Student: The target is a helix-turn-helix transcriptional regulator from Vibrio parahaemolyticus.

Target sequence: MELSKPTKLLATGKVLELLGVSRSSLDKLGQDGKFPKPLRVVKNRNSWPDSEVRMMILVFSSDASDDVIKSKVKEIEEARKGLI

Starting antibody Fv: VH: DVQLQESGPSLVKPSQTLSLTCSVTGDSITSDDWSWIRKFPGNRLEYMGYVFESGSAYYNPSLKSRISITRDTSKNQYYLDLNSVTTEDTATYYCANDELDYWGQGTLVTVSA VL: DIVLTQSPATLSVTPGNSVSLSCRASQSVFVFLHWYQQKSHESPRLLIKFAKMLESGIPSRFSGSGSGTDFTLSINSVETEDFGMYFCQQDQLLPYTFGGGTKLEIK

Tutor: Every structure and outcome here is computed, and none has been confirmed by experiment.

Student: Numbering each chain sequentially, the first mutant combines heavy-chain Y50F and light-chain K49P. What happens?

Tutor: Y50 rests against target K5, and K49, in the framework, hydrogen-bonds to the backbone of target E17. Predicted binding is reduced, and no reliable pose emerges. Proline cannot supply lysine's hydrogen bond, but either change could be responsible. The starting sequence remains our working design.

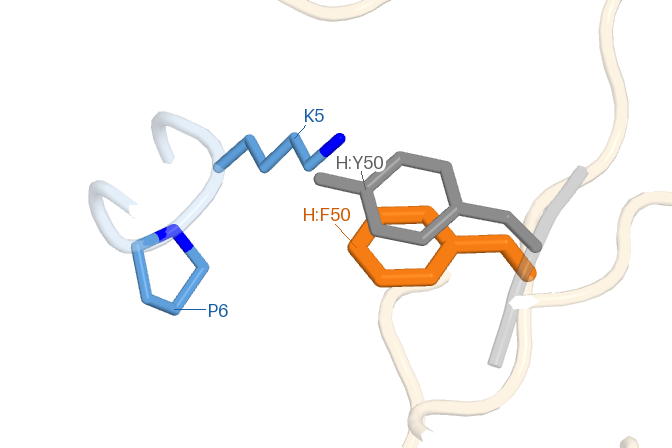
Heavy-chain Y50F near target K5 and P6, with the old side chain gray, the new one orange and target residues blue. Only one of the repeated predictions is pictured each time, with dashes for its possible hydrogen bonds; some don't hold up in repeat predictions, and the text doesn't count them.

Student: What about light-chain V31I with D91S?

Tutor: V31, in CDR-L1, touches target L58 and S61. D91, in CDR-L3, holds target R54 through a salt bridge and a backbone hydrogen bond. The pair reduces predicted binding and leaves the pose uncertain. Losing the charge opposite R54 is a plausible cause, though the larger isoleucine may also matter.

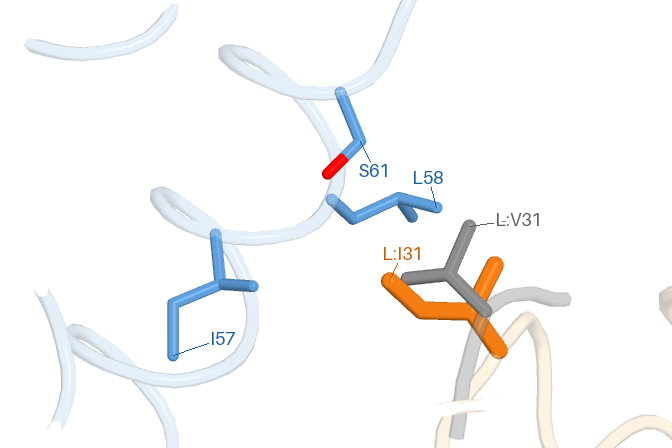
Light-chain V31I with target I57, L58 and S61.

Student: And heavy-chain Y50F alone?

Tutor: This removes just the hydroxyl from the CDR-H2 ring lying against target K5. Predicted binding is again reduced, with no dependable pose. The hydroxyl seems useful, although the starting contacts don't show why.

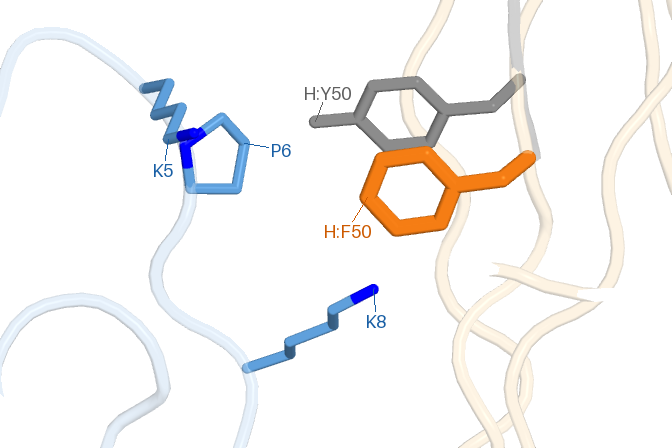
Heavy-chain Y50F with target K5, P6 and K8.

Student: How does light-chain F30L fare?

Tutor: F30, in CDR-L1, leans on L58 in a target helix. Predicted binding improves, so this becomes the working design. Leucine keeps the same contact, and may fit that hydrophobic spot more comfortably than a rigid ring.

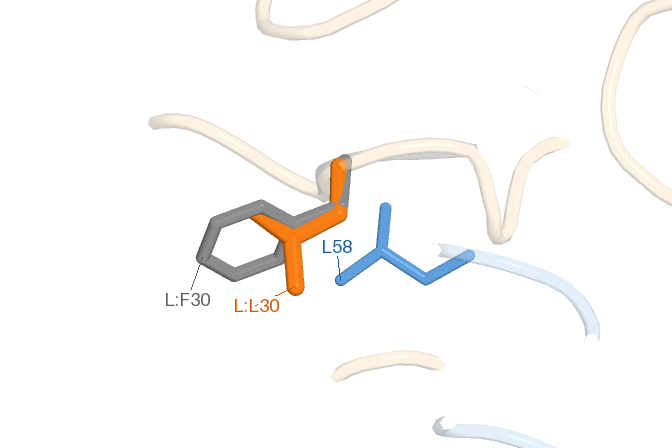
Light-chain F30L beside target L58.

Student: Next is light-chain K52W.

Tutor: In the working design, this CDR-L2 lysine hydrogen-bonds to the backbone of target S61. Predicted binding is sharply reduced, and the model cannot settle on a pose. A bulky indole probably cannot replace a flexible amine reaching for the backbone.

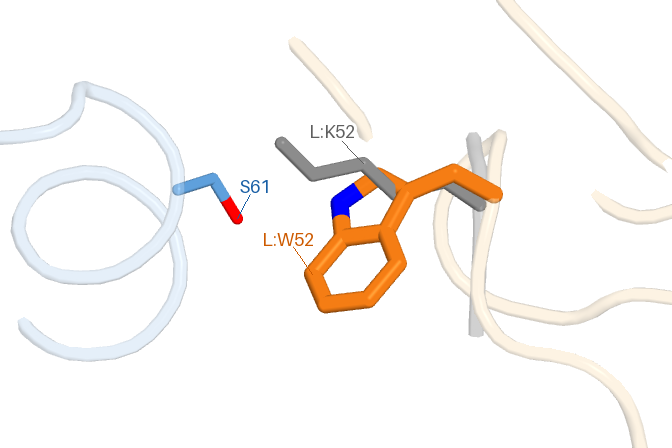
Light-chain K52W beside target S61.

Student: What does heavy-chain F52Q do?

Tutor: F52, in CDR-H2, sits against P6 in a target loop. Predicted binding is improved, and we carry Q52 forward. Glutamine still touches P6, while heavy-chain D33 gains a salt bridge to target K5. A slimmer, polar side chain may suit this lysine-rich stretch better.

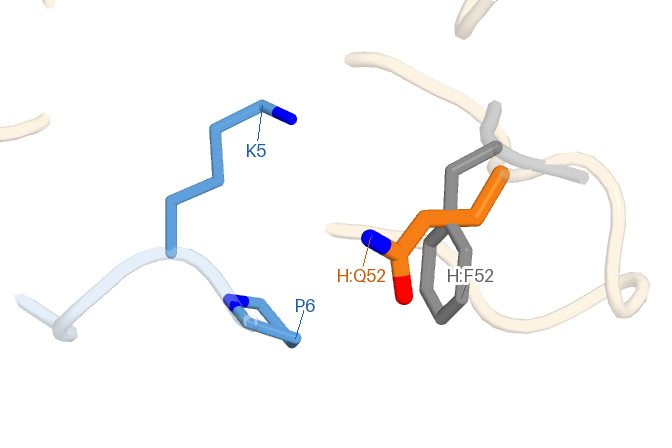
Heavy-chain F52Q with target K5 and P6.

Student: Suppose we pair light-chain K49V and F50I?

Tutor: K49 bonds to the target's E17 backbone, and F50, in CDR-L2, lies against target L18 and I57. There is a large reduction in predicted binding, with no trustworthy pose. The mutant gives up both a hydrogen-bond donor and an aromatic ring, and their costs can't be separated.

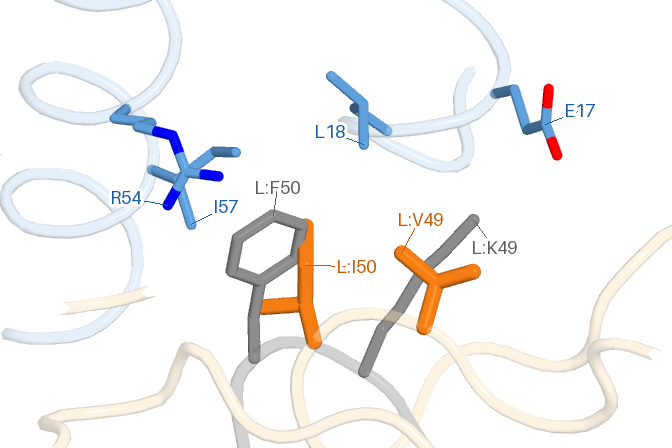
Light-chain F50I and K49V with target E17, L18, R54 and I57.

Student: And light-chain F32L with F50N?

Tutor: F32, in CDR-L1, rests on target R54, while F50 covers L18 and I57. Predicted binding is greatly reduced, and the placement is unresolved. Leucine lacks a flat face for arginine, and asparagine is a poor partner for hydrophobic residues, so both are suspects.

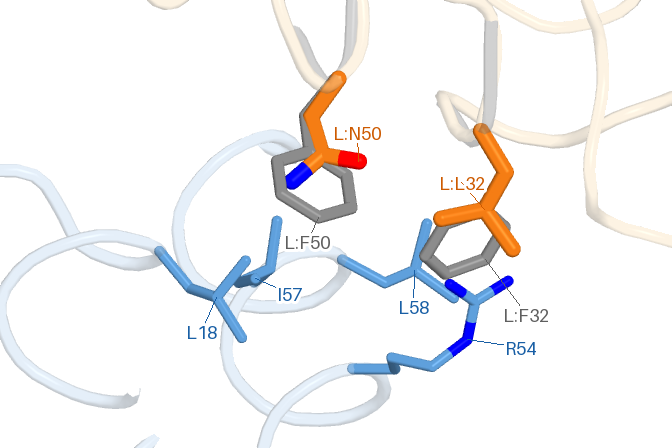
Light-chain F50N and F32L, laid onto the earlier design's pose, with target L18, R54, I57 and L58.

Student: What about heavy-chain E99Q plus light-chain L30D?

Tutor: E99, in CDR-H3, forms salt bridges with target K8 and K14, and L30 touches target L58. Together the changes reduce predicted binding considerably. Q99 hydrogen-bonds to K14 and touches K14 and L18, while D30 stays against L58. The lost salt bridges could be costly, as could placing a charge against leucine.

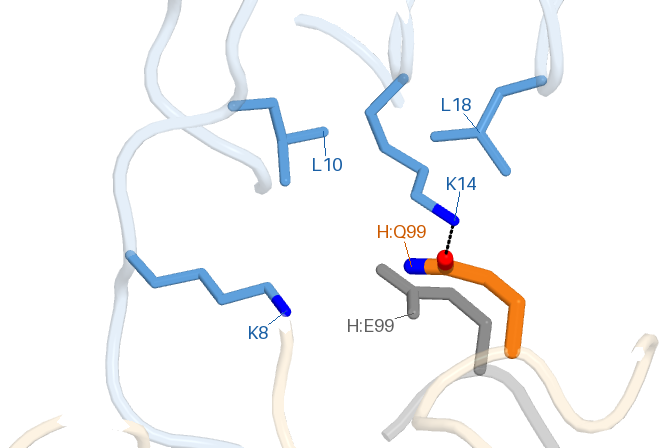
Heavy-chain E99Q with target K8, L10, K14 and L18.

Student: Does heavy-chain S31N make a difference?

Tutor: S31, in CDR-H1, has no consistent contact with the target. Predicted binding is essentially unchanged. Asparagine finds no lasting partner either, which likely explains it, and we keep serine.

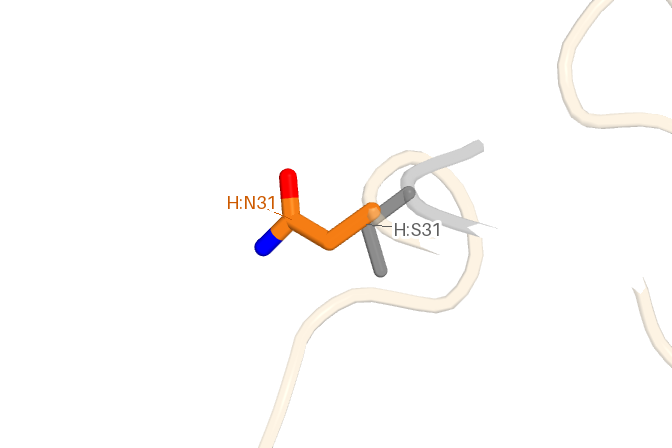
Heavy-chain S31N, with no target residue close enough to draw.

Student: How about heavy-chain Y50L with light-chain F32W?

Tutor: Y50 lies against target K5, and F32 against target R54. Predicted binding comes out reduced. W32 spreads across R54, I57 and L58, and light-chain Y96 gains a hydrogen bond to K5. However, L50 only grazes K5, and heavy-chain D33 loses its bridge to that lysine. Losing the tyrosine may outweigh the added contacts, but tryptophan's own effect is unknown.

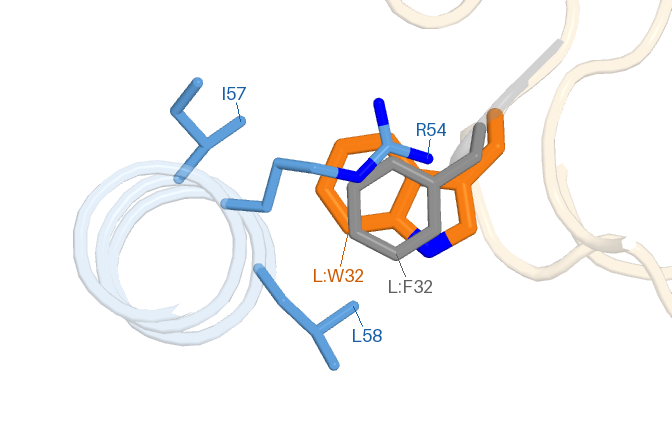
Light-chain F32W with target R54, I57 and L58.

Student: Light-chain D91E keeps the charge. What is the result?

Tutor: D91 has the salt bridge and backbone hydrogen bond to target R54. Predicted binding is strongly reduced. E91 keeps both and also presses against R54, but the heavy-chain contacts rearrange. Q52 leaves target P6 and D101 loses its bridge to target K14, while D32 gains one to K14 and D33 to K8. The extra methylene may shift the whole Fv.

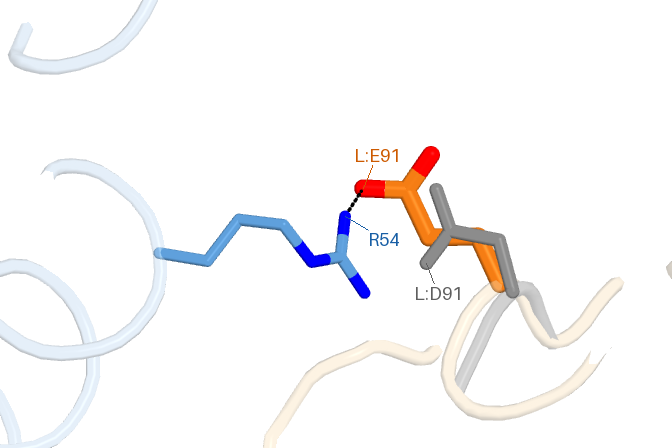
Light-chain D91E beside target R54.

Student: And heavy-chain D98Q?

Tutor: D98, in CDR-H3, bridges to target K5 and K8, but sits near the like-charged target D50. The change reduces predicted binding. Q98 keeps only a hydrogen bond to K8, and heavy-chain D33 and Y50 both lose K5. Attraction to the lysines apparently outweighs any repulsion from D50.

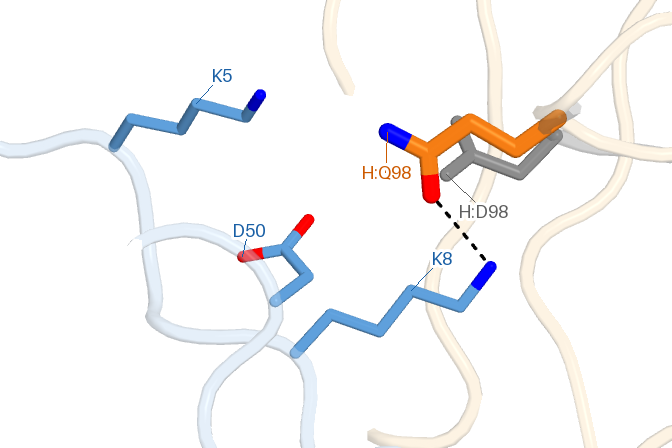
Heavy-chain D98Q with target K5, K8 and D50.

Student: What happens with light-chain L93H?

Tutor: L93, in CDR-L3, touches E2 near the target's N-terminus. Predicted binding stays about the same, so leucine remains. Histidine makes no stable contact, while heavy-chain D33 picks up one with target K8. The E2 contact seems to contribute little.

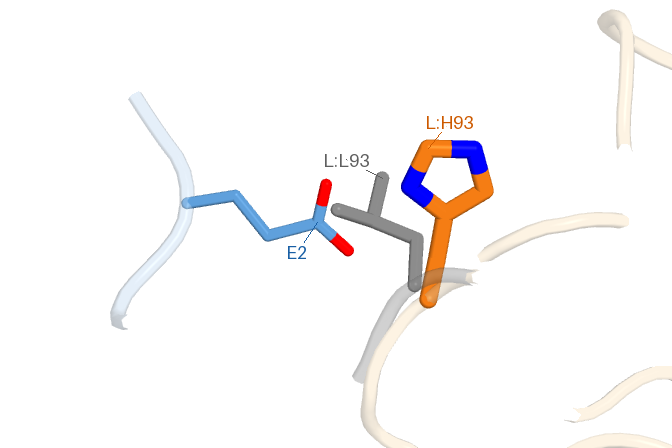
Light-chain L93H near target E2.

Student: What about light-chain F50Y?

Tutor: That adds a hydroxyl to the ring against target L18 and I57. Predicted binding is markedly reduced, and no convincing pose is found. This hydrophobic patch may have neither room nor a partner for the hydroxyl.

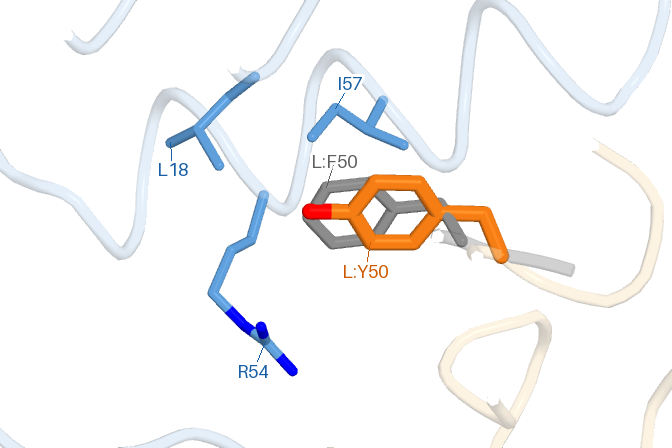
Light-chain F50Y with target L18, R54 and I57.

Student: And light-chain F50Y together with Q92E?

Tutor: Alongside F50's contacts with L18 and I57, Q92 in CDR-L3 just brushes target R54. Predicted binding is again far below that of the working design, with an uncertain pose. An acid near R54 doesn't rescue the tyrosine, though its effect alone is untested.

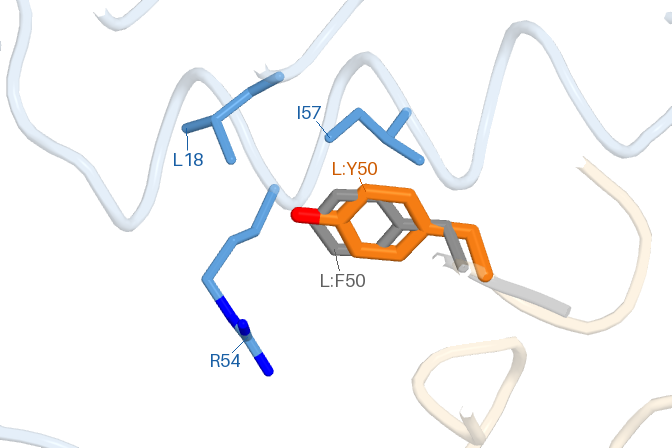
Light-chain F50Y from the double mutant, with target L18, R54 and I57.

Student: How does light-chain L30V do?

Tutor: L30 is nestled against target L58. Valine reduces predicted binding substantially and yields no reliable pose. Since leucine also outperforms phenylalanine, shape seems to matter here, and valine may be too short to reach.

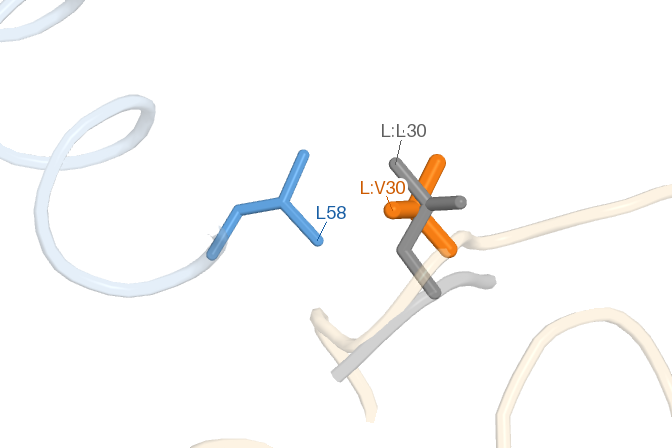
Light-chain L30V beside target L58.

Student: What about heavy-chain D33N with E99Y?

Tutor: D33, in CDR-H1, bridges to target K5, and E99 to target K8 and K14. Predicted binding is greatly improved, making this the working design. Y99 lies against target K14, L18 and D50 and hydrogen-bonds to D50 and R54, while N33 only skims K8. Heavy-chain Y50 moves from K5 to P6, Q52 leaves P6, and light-chain Y96 gains a hydrogen bond to K5. Tyrosine's combination of ring and hydroxyl plausibly repays the lost salt bridges, but neither change is tested alone.

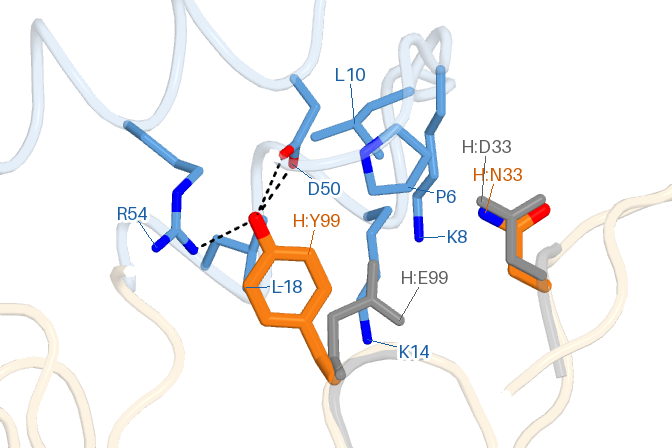
Heavy-chain E99Y and D33N with target P6, K8, L10, K14, L18, D50 and R54.

Student: Which design is best overall?

Tutor: That one, carrying heavy-chain D33N, F52Q and E99Y and light-chain F30L. Its predicted binding is much improved over the start, and its interface is modelled with confidence.

Final sequence: VH: DVQLQESGPSLVKPSQTLSLTCSVTGDSITSDNWSWIRKFPGNRLEYMGYVQESGSAYYNPSLKSRISITRDTSKNQYYLDLNSVTTEDTATYYCANDYLDYWGQGTLVTVSA VL: DIVLTQSPATLSVTPGNSVSLSCRASQSVLVFLHWYQQKSHESPRLLIKFAKMLESGIPSRFSGSGSGTDFTLSINSVETEDFGMYFCQQDQLLPYTFGGGTKLEIK

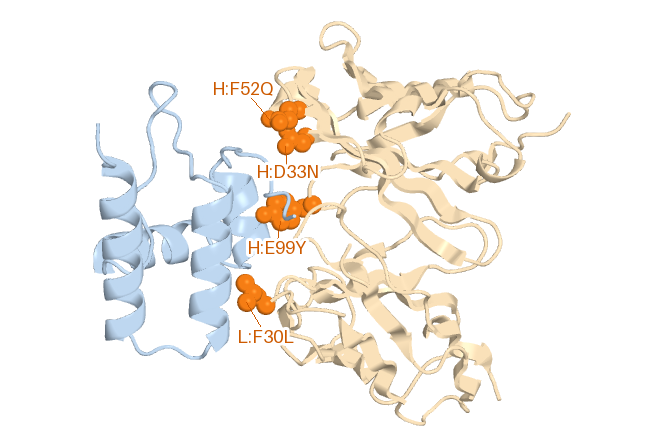
The whole final complex, with the target pale blue, the binder pale orange and side chains that differ from the start as orange spheres.

Student: So what does this target want from a binder?

Tutor: On the target's helices, the predictions favor closely fitted hydrophobic groups: light-chain F50 against L18 and I57, and light-chain L30 against L58. Target R54 is held by light-chain F32 and the short acid D91. The best design also reaches target D50 and R54 with heavy-chain Y99, introduced together with N33.

Along the target's N-terminal loop, they favor an acid at heavy-chain 98 facing K8, tyrosine at heavy-chain 50 near K5 and P6, and glutamine over phenylalanine at heavy-chain 52. Heavy-chain D32 and D101 add salt bridges to target K8 and K14. Light-chain K52 and K49 bond to the target backbone at S61 and E17, though K49 is only ever changed alongside another residue.

The predictions argue against removing the hydroxyl of heavy-chain Y50 or neutralizing heavy-chain D98. In the light chain, they disfavor adding a hydroxyl to F50, shortening L30, lengthening D91 or putting tryptophan at 52. Even conservative changes at these sites can be costly, whereas heavy-chain 31 and light-chain 93 tolerate the ones tried.